# Substitutions in a minibinder against dihydroorotate dehydrogenase

The target was a bacterial dihydroorotate dehydrogenase, or possibly one domain of it.

Target sequence: MSVIYKICTASEWHEAERSGAYRGSAVDRKDGFIHFSTAEQAAETASKWFAGQHDLVLVAIDGDALGARLKWEPSRGGALFPHLYGELLLQAVLRVDPLPLDTAGRHIFPQAMA

Starting binder sequence: SKERILRRLDERFEEVLPPPEFIVLRSLVRRLAQGYITLEEAFEQLEEQDEEFREQAKQALREVEEELNQ

Predicted starting complex, target first:
Amino acid sequence: MSVIYKICTASEWHEAERSGAYRGSAVDRKDGFIHFSTAEQAAETASKWFAGQHDLVLVAIDGDALGARLKWEPSRGGALFPHLYGELLLQAVLRVDPLPLDTAGRHIFPQAMA
Amino acid sequence: SKERILRRLDERFEEVLPPPEFIVLRSLVRRLAQGYITLEEAFEQLEEQDEEFREQAKQALREVEEELNQ
Repeated sequence: MSVIYKICTASEWHEAERSGAYRGSAVDRKDGFIHFSTAEQAAETASKWFAGQHDLVLVAIDGDALGARLKWEPSRGGALFPHLYGELLLQAVLRVDPLPLDTAGRHIFPQAMA
Repeated sequence: SKERILRRLDERFEEVLPPPEFIVLRSLVRRLAQGYITLEEAFEQLEEQDEEFREQAKQALREVEEELNQ
């Protein structure tokens, strides 16, 4: 099972839960695909794009459930990042955890990350 | 009954910024009600929570499963 992650606001995620699908952040919609991270990429993503932001969640997703619309494409630094060309259906969600800040302003990741 | 459970969940957790542990519970109740996880799988996802919250959350999840089976 290939586990990938989305970092987003708790408000965005609640709306996705109510509507039945996550359709991406403003950046995702502008780029035309939903940006995900691997477990190894998630901390850098948080520090680079979400620094100091509270009220975030970390959503664990079964990448194998997303099918051919999930593509692994080069991004900053040349590493492959998972991109979903379409909406995220909630049946692919494995777990949802809060992503709080520590006293130094860094996000605290759950121990359950694979 | 699933629709009633999901409607009550939405009403109970309409808060903009719920406490972090309730984000976890809200997700588990919804996924249990939608048939995406079993009760045992939901309990496994509570292991990082403090003992008092785990006991309350487990009881809430059992009640949801009982209502789903009616």

Every structure and outcome here was predicted by computer, and none was measured.

## The middle of binder helix 2

The first mutant changed Val24 to Tyr and Arg26 to Glu, and scored far below the starting design, which remained the template for further substitutions. Val24 had grazed target residues Val96 to Pro98, while Arg26 had hydrogen-bonded to the target's His14 and formed a salt bridge with its Glu17. The mutant could not be placed reliably. A crowded tyrosine or repulsion between glutamates could each account for that.

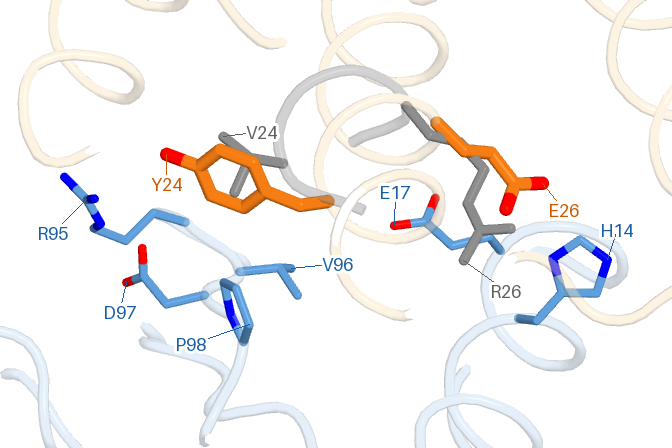
Val24 to Tyr and Arg26 to Glu near target His14, Glu17 and Arg95 to Pro98, with old side chains gray, new ones orange and target residues blue. Only one of the repeated predictions is pictured each time, with dashes for its possible hydrogen bonds; the description keeps to bonds found in a majority of the models.

Ile23 to Asp, on its own, was predicted to impair binding severely. The isoleucine had rested against Val57 in a target strand, and without it no dependable binding mode emerged. A carboxylate would probably lose its water there and gain no partner in return.

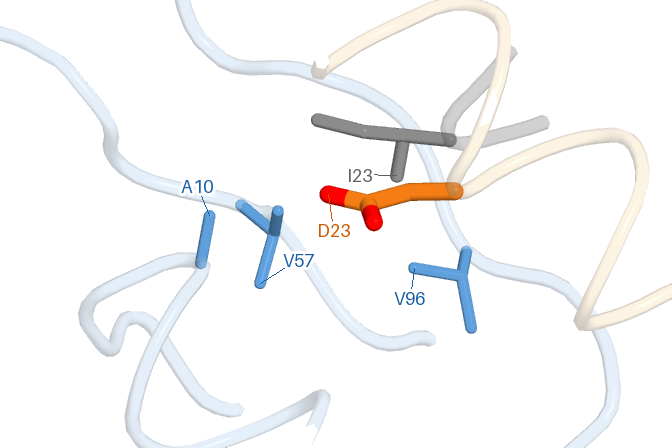
Ile23 to Asp, laid onto the earlier design's pose, with target Ala10, Val57 and Val96.

## Helix 1 and the loop after helix 3

Phe13 to Leu with Glu48 to Asp was predicted to be harmless, and the template was kept. In helix 1, leucine gave up a marginal contact with target His14. In the loop, Glu48 had hydrogen-bonded to the backbone of target Gln111 and Ala112, whereas the shorter aspartate paired with target Arg95. The binder shifted, gaining some contacts and losing others, apparently in even trade.

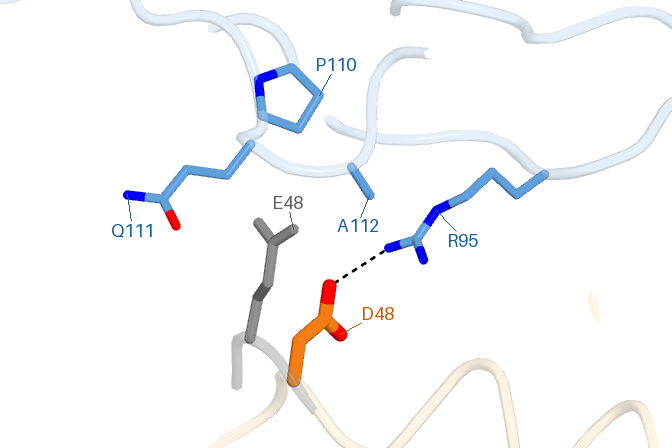
Glu48 to Asp with target Arg95, Pro110, Gln111 and Ala112.

Arg7 to Glu scored about level with the template and was not retained. Neither side chain engaged the target consistently from this part of helix 1, which probably explains why reversing the charge mattered so little.

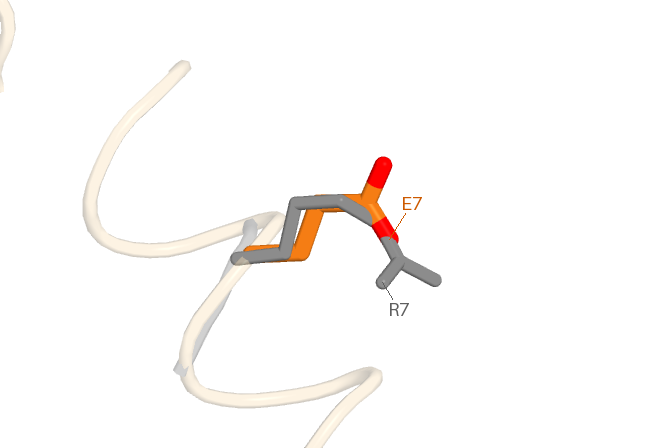
Arg7 to Glu, with no target residue close enough to be drawn.

## Beside the target's Leu94 strand and Glu17

Changing Arg31 to Met was expected to leave affinity much as it was, so the arginine stayed. Near the end of helix 2, it had donated a hydrogen bond to the backbone of target Leu94. Methionine leaned on target Val93 instead, and binder Glu48 let go of target Gln111. The bond to Leu94 therefore seemed dispensable, at least with a flexible, greasy replacement.

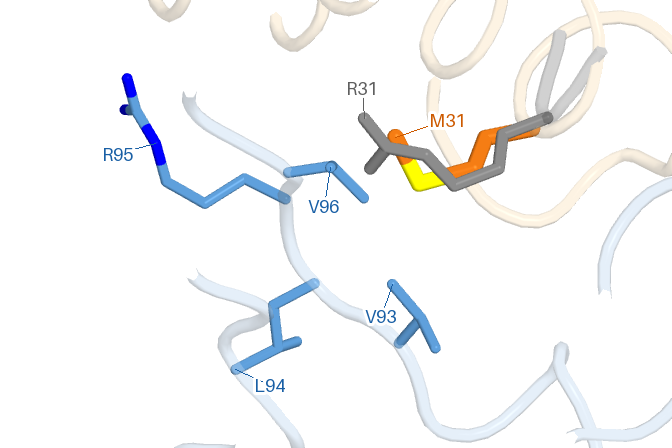
Arg31 to Met beside target Val93 to Val96.

Leu17 to Ile together with Arg31 to Tyr was predicted to be harmful. The binder's loop residue Leu17 had touched target Asp55, but the mutant's position was too uncertain for contacts to be read. Either the β-branched isoleucine or the stiff ring beside the target strand may have fitted poorly.

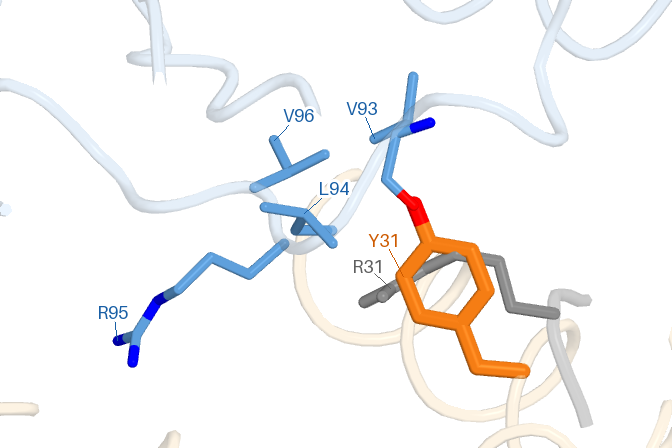
Arg31 to Tyr beside target Val93 to Val96.

Arg30 to His was predicted to improve binding, and this mutant became the template. Histidine still lay against target Glu17, although the arginine's hydrogen bond to that residue's backbone was gone. Elsewhere, binder Tyr36 reached target Leu90, and binder Glu48 left Gln111 and Ala112 for a salt bridge with target Arg95. The gain may have come from these adjustments, since the local contacts did not explain it.

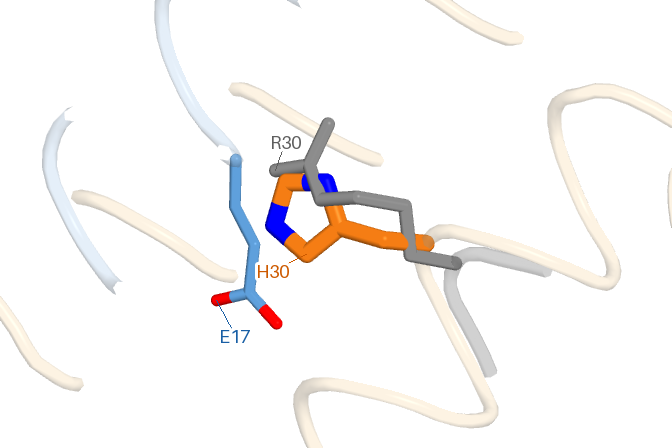
Arg30 to His next to target Glu17.

With Gln45 to Tyr, affinity was expected to fall sharply. From helix 3, the glutamine had hydrogen-bonded to the backbone of target Leu94 and lain along Arg95. The mutant found no convincing position, suggesting that a bulky ring could not stand in for a slim amide at this strand edge.

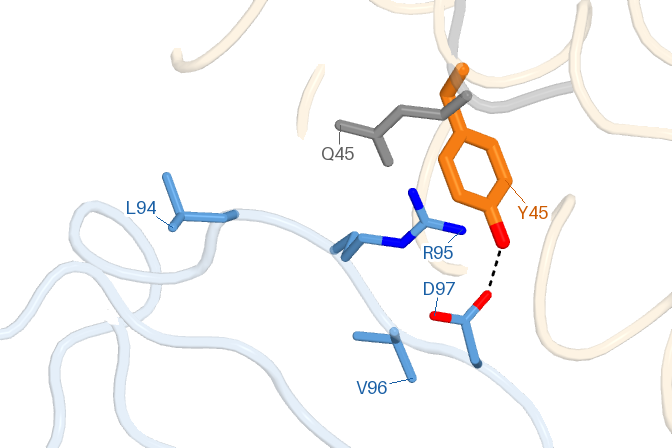
Gln45 to Tyr against target Leu94 to Asp97.

The mutant combining Ile23 to Phe and Glu48 to Asp scored far below the template. Its placement was unreliable, leaving no evidence of the former contacts with target Val57 and Arg95. Asp48 had been tolerated earlier, though in another background, so suspicion fell mainly on Phe23. Being hydrophobic was perhaps not enough there, and shape mattered too.

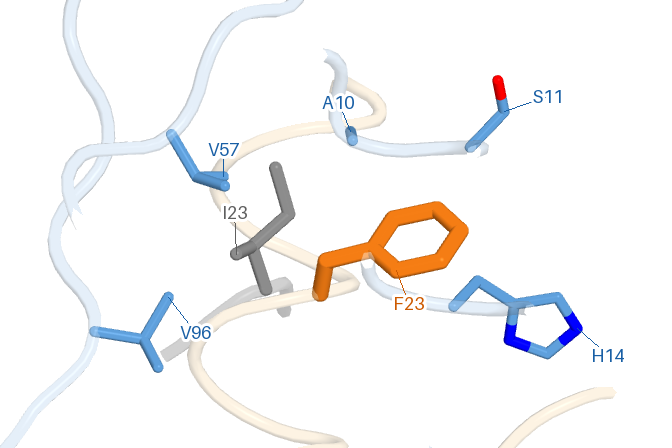
Ile23 to Phe among target Ala10, Ser11, His14, Val57 and Val96.

## Between the target helix and Val96

Phe13 to Leu returned alongside His30 to Tyr, a pair predicted to be harmless but not carried forward. Leu13 again had no lasting contact. Tyrosine spread across His14, Glu17 and Arg18 of the target helix, where histidine had touched only Glu17, while binder Leu17 parted from target Asp55. The broader contact brought no evident net benefit.

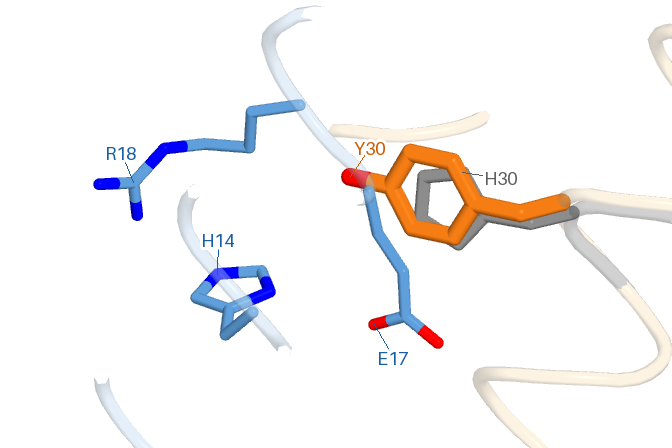
His30 to Tyr with target His14, Glu17 and Arg18.

Ser27 to Ala with Arg31 to Lys was predicted to be helpful, and both entered the template. Alanine kept the contact with target Val96, and lysine kept the hydrogen bond to the Leu94 backbone while releasing Val93. The binder settled differently: its Pro19 and Pro20 replaced Leu17 against target Asp55, and its Phe22 met target His14. Meanwhile, Ile23 left target Val57, and Arg26 lost its salt bridge to target Glu17. Alanine favors helices and suits a valine neighbor, but its share of the gain could not be separated from lysine's.

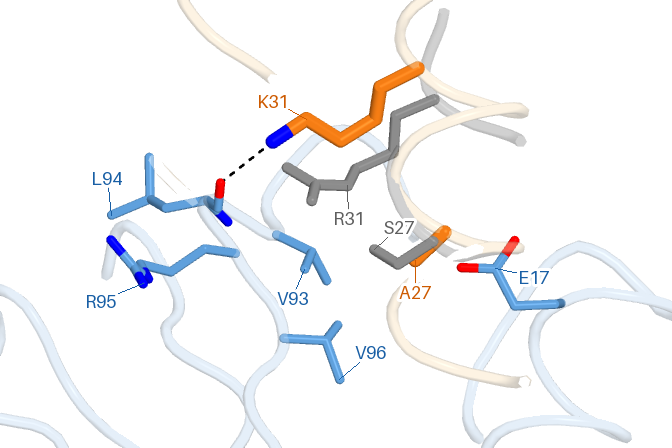
Arg31 to Lys and Ser27 to Ala with target Glu17 and Val93 to Val96.

His30 to Arg, combined with Gln49 to Ile, was expected to enhance affinity greatly, and the mutant took over as template. Where histidine had by now formed a hydrogen bond to target Glu17, the restored arginine made a salt bridge and also reached target Leu90. In the binder loop, isoleucine offered target Pro98 a more hydrophobic partner than glutamine had. Binder Glu48 gained contact with target Asp97, although the hydrogen bonds from Gln45 to target Leu94 and from Glu48 to target Ala112 lapsed. Either substitution could have contributed, and the shifted pose may have suited arginine better than the original one had.

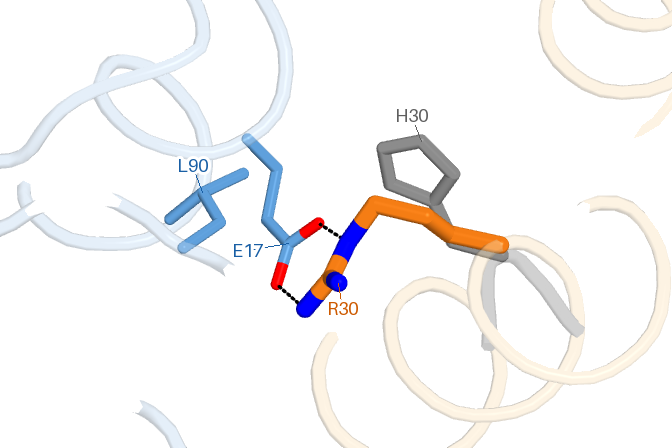
His30 to Arg with target Glu17 and Leu90.

Arg30 to Tyr, made alone, was predicted to be very harmful. Tyrosine held on to neither Glu17 nor Leu90 of the target, and a renewed salt bridge between binder Arg26 and target Glu17 did not compensate. Tyrosine had been acceptable in place of histidine earlier, so the needs of position 30 seemed to depend on the pose and the surrounding sequence.

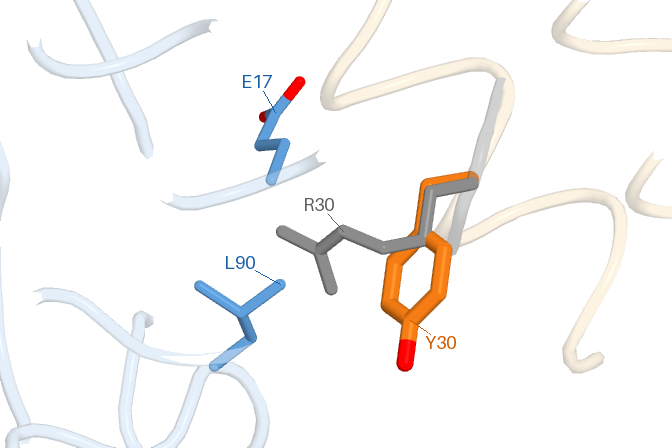
Arg30 to Tyr with target Glu17 and Leu90.

## Helix 2 and its helix 1 neighbors

Pro19 to Ile plus Phe22 to Glu scored far below the template. At the start of helix 2, proline had sat against target Asp55, whereas isoleucine only brushed Asp55 and Ala10. Glutamate abandoned the contact that Phe22 had made with target His14. Binder Arg30 gained a hydrogen bond to the target's Leu90 backbone, but this presumably could not offset the loss of one or both rings.

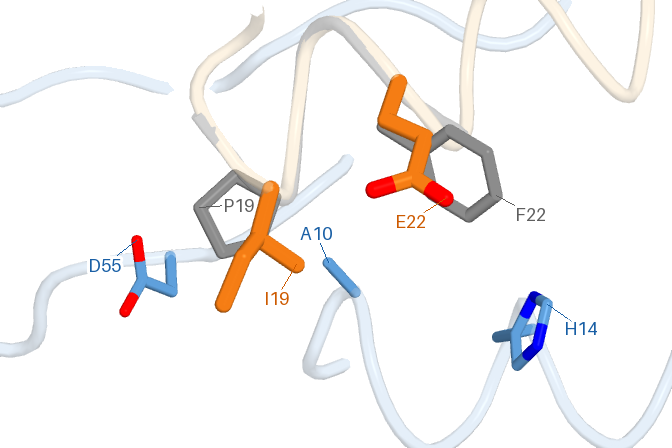
Pro19 to Ile and Phe22 to Glu with target Ala10, His14 and Asp55.

A mutant carrying Asp10 to Asn and Ala27 to Glu was predicted to impair binding badly. The first substitution removed only a faint contact with target His14. Glu27 still touched target Val96 but brought its negative charge close to target Glu17, making it the likelier cause. Binder Arg26 again paired with Glu17, while Phe22 and Arg30 came away from target His14 and Leu90, respectively.

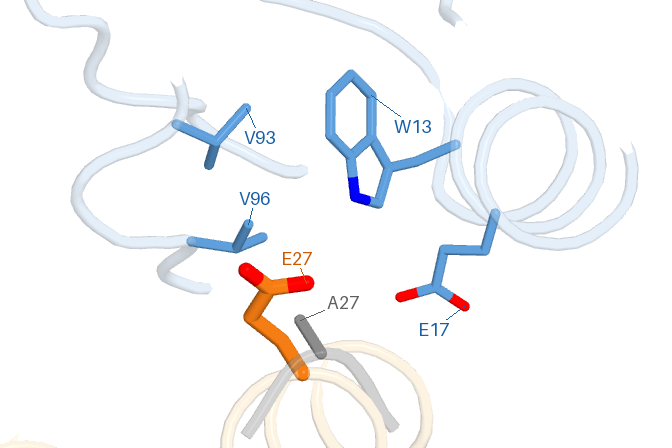
Ala27 to Glu among target Trp13, Glu17, Val93 and Val96.

Glu14 to Leu with Lys31 to Tyr was expected to reduce affinity substantially. In helix 1, leucine touched target His14 much as glutamate had. Tyrosine lay against target Leu94 without the lysine's hydrogen bond to its backbone. Since methionine had lost that bond harmlessly in an earlier template, the ring's bulk or the loss of the polar Glu14 may have mattered more.

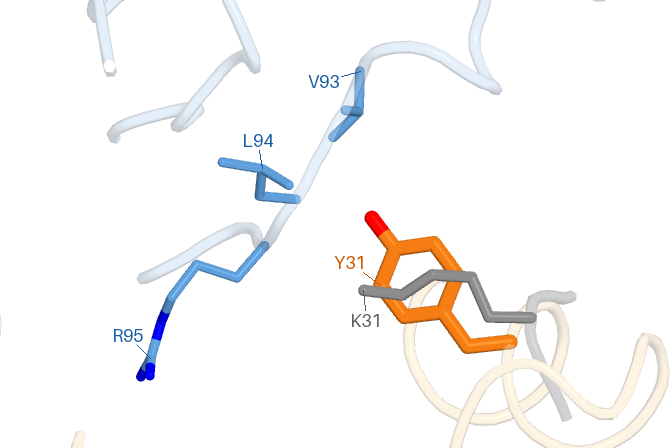
Lys31 to Tyr beside target Val93, Leu94 and Arg95.

## What the target asks of a binder

The best design carried Ser27 to Ala, Arg31 to Lys and Gln49 to Ile, with Arg30 restored. It scored far above the start, and its interface was predicted with confidence.

Final binder sequence: SKERILRRLDERFEEVLPPPEFIVLRALVRKLAQGYITLEEAFEQLEEIDEEFREQAKQALREVEEELNQ

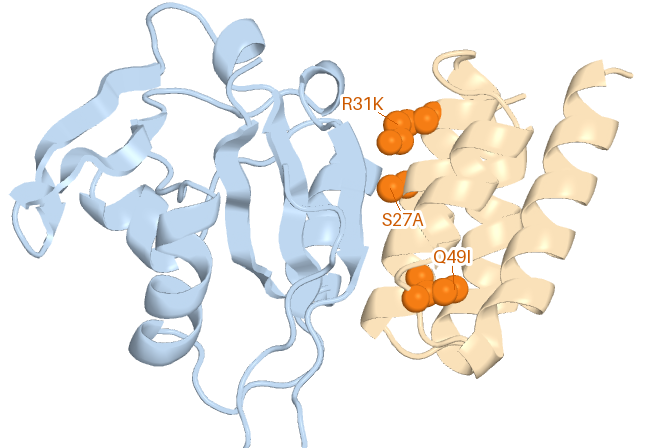
The whole final complex, with the target pale blue, the binder pale orange and side chains that differ from the start as orange spheres.

The predictions favored an interface carried by binder helix 2, with a nonpolar center. Ile23 ended up against target Ala10, Trp13 and His14, Val24 along Val96 to Pro98, and the small Ala27 against Val96. Nearby, the binder's Pro19 and Pro20 met target Asp55, and its Phe22 met His14. Long, positive side chains suited the target helix, with Arg26 hydrogen-bonding to His14 and, in the final pose, Arg30 pairing with Glu17.

Along the target's Leu94 to Pro98 strand, the predictions favored a flexible residue such as lysine at binder position 31, glutamine at 45 and, in company with Arg30, isoleucine at 49. Positions 7, 13 and 48 appeared forgiving when tested.

The clearest substitutions to avoid, each predicted to be harmful alone, were aspartate at 23, tyrosine at 45 and tyrosine at 30 in the final background. Paired substitutions argued less firmly against glutamate at 22, 26 or 27, and against aromatic rings at 23, 24 or 31.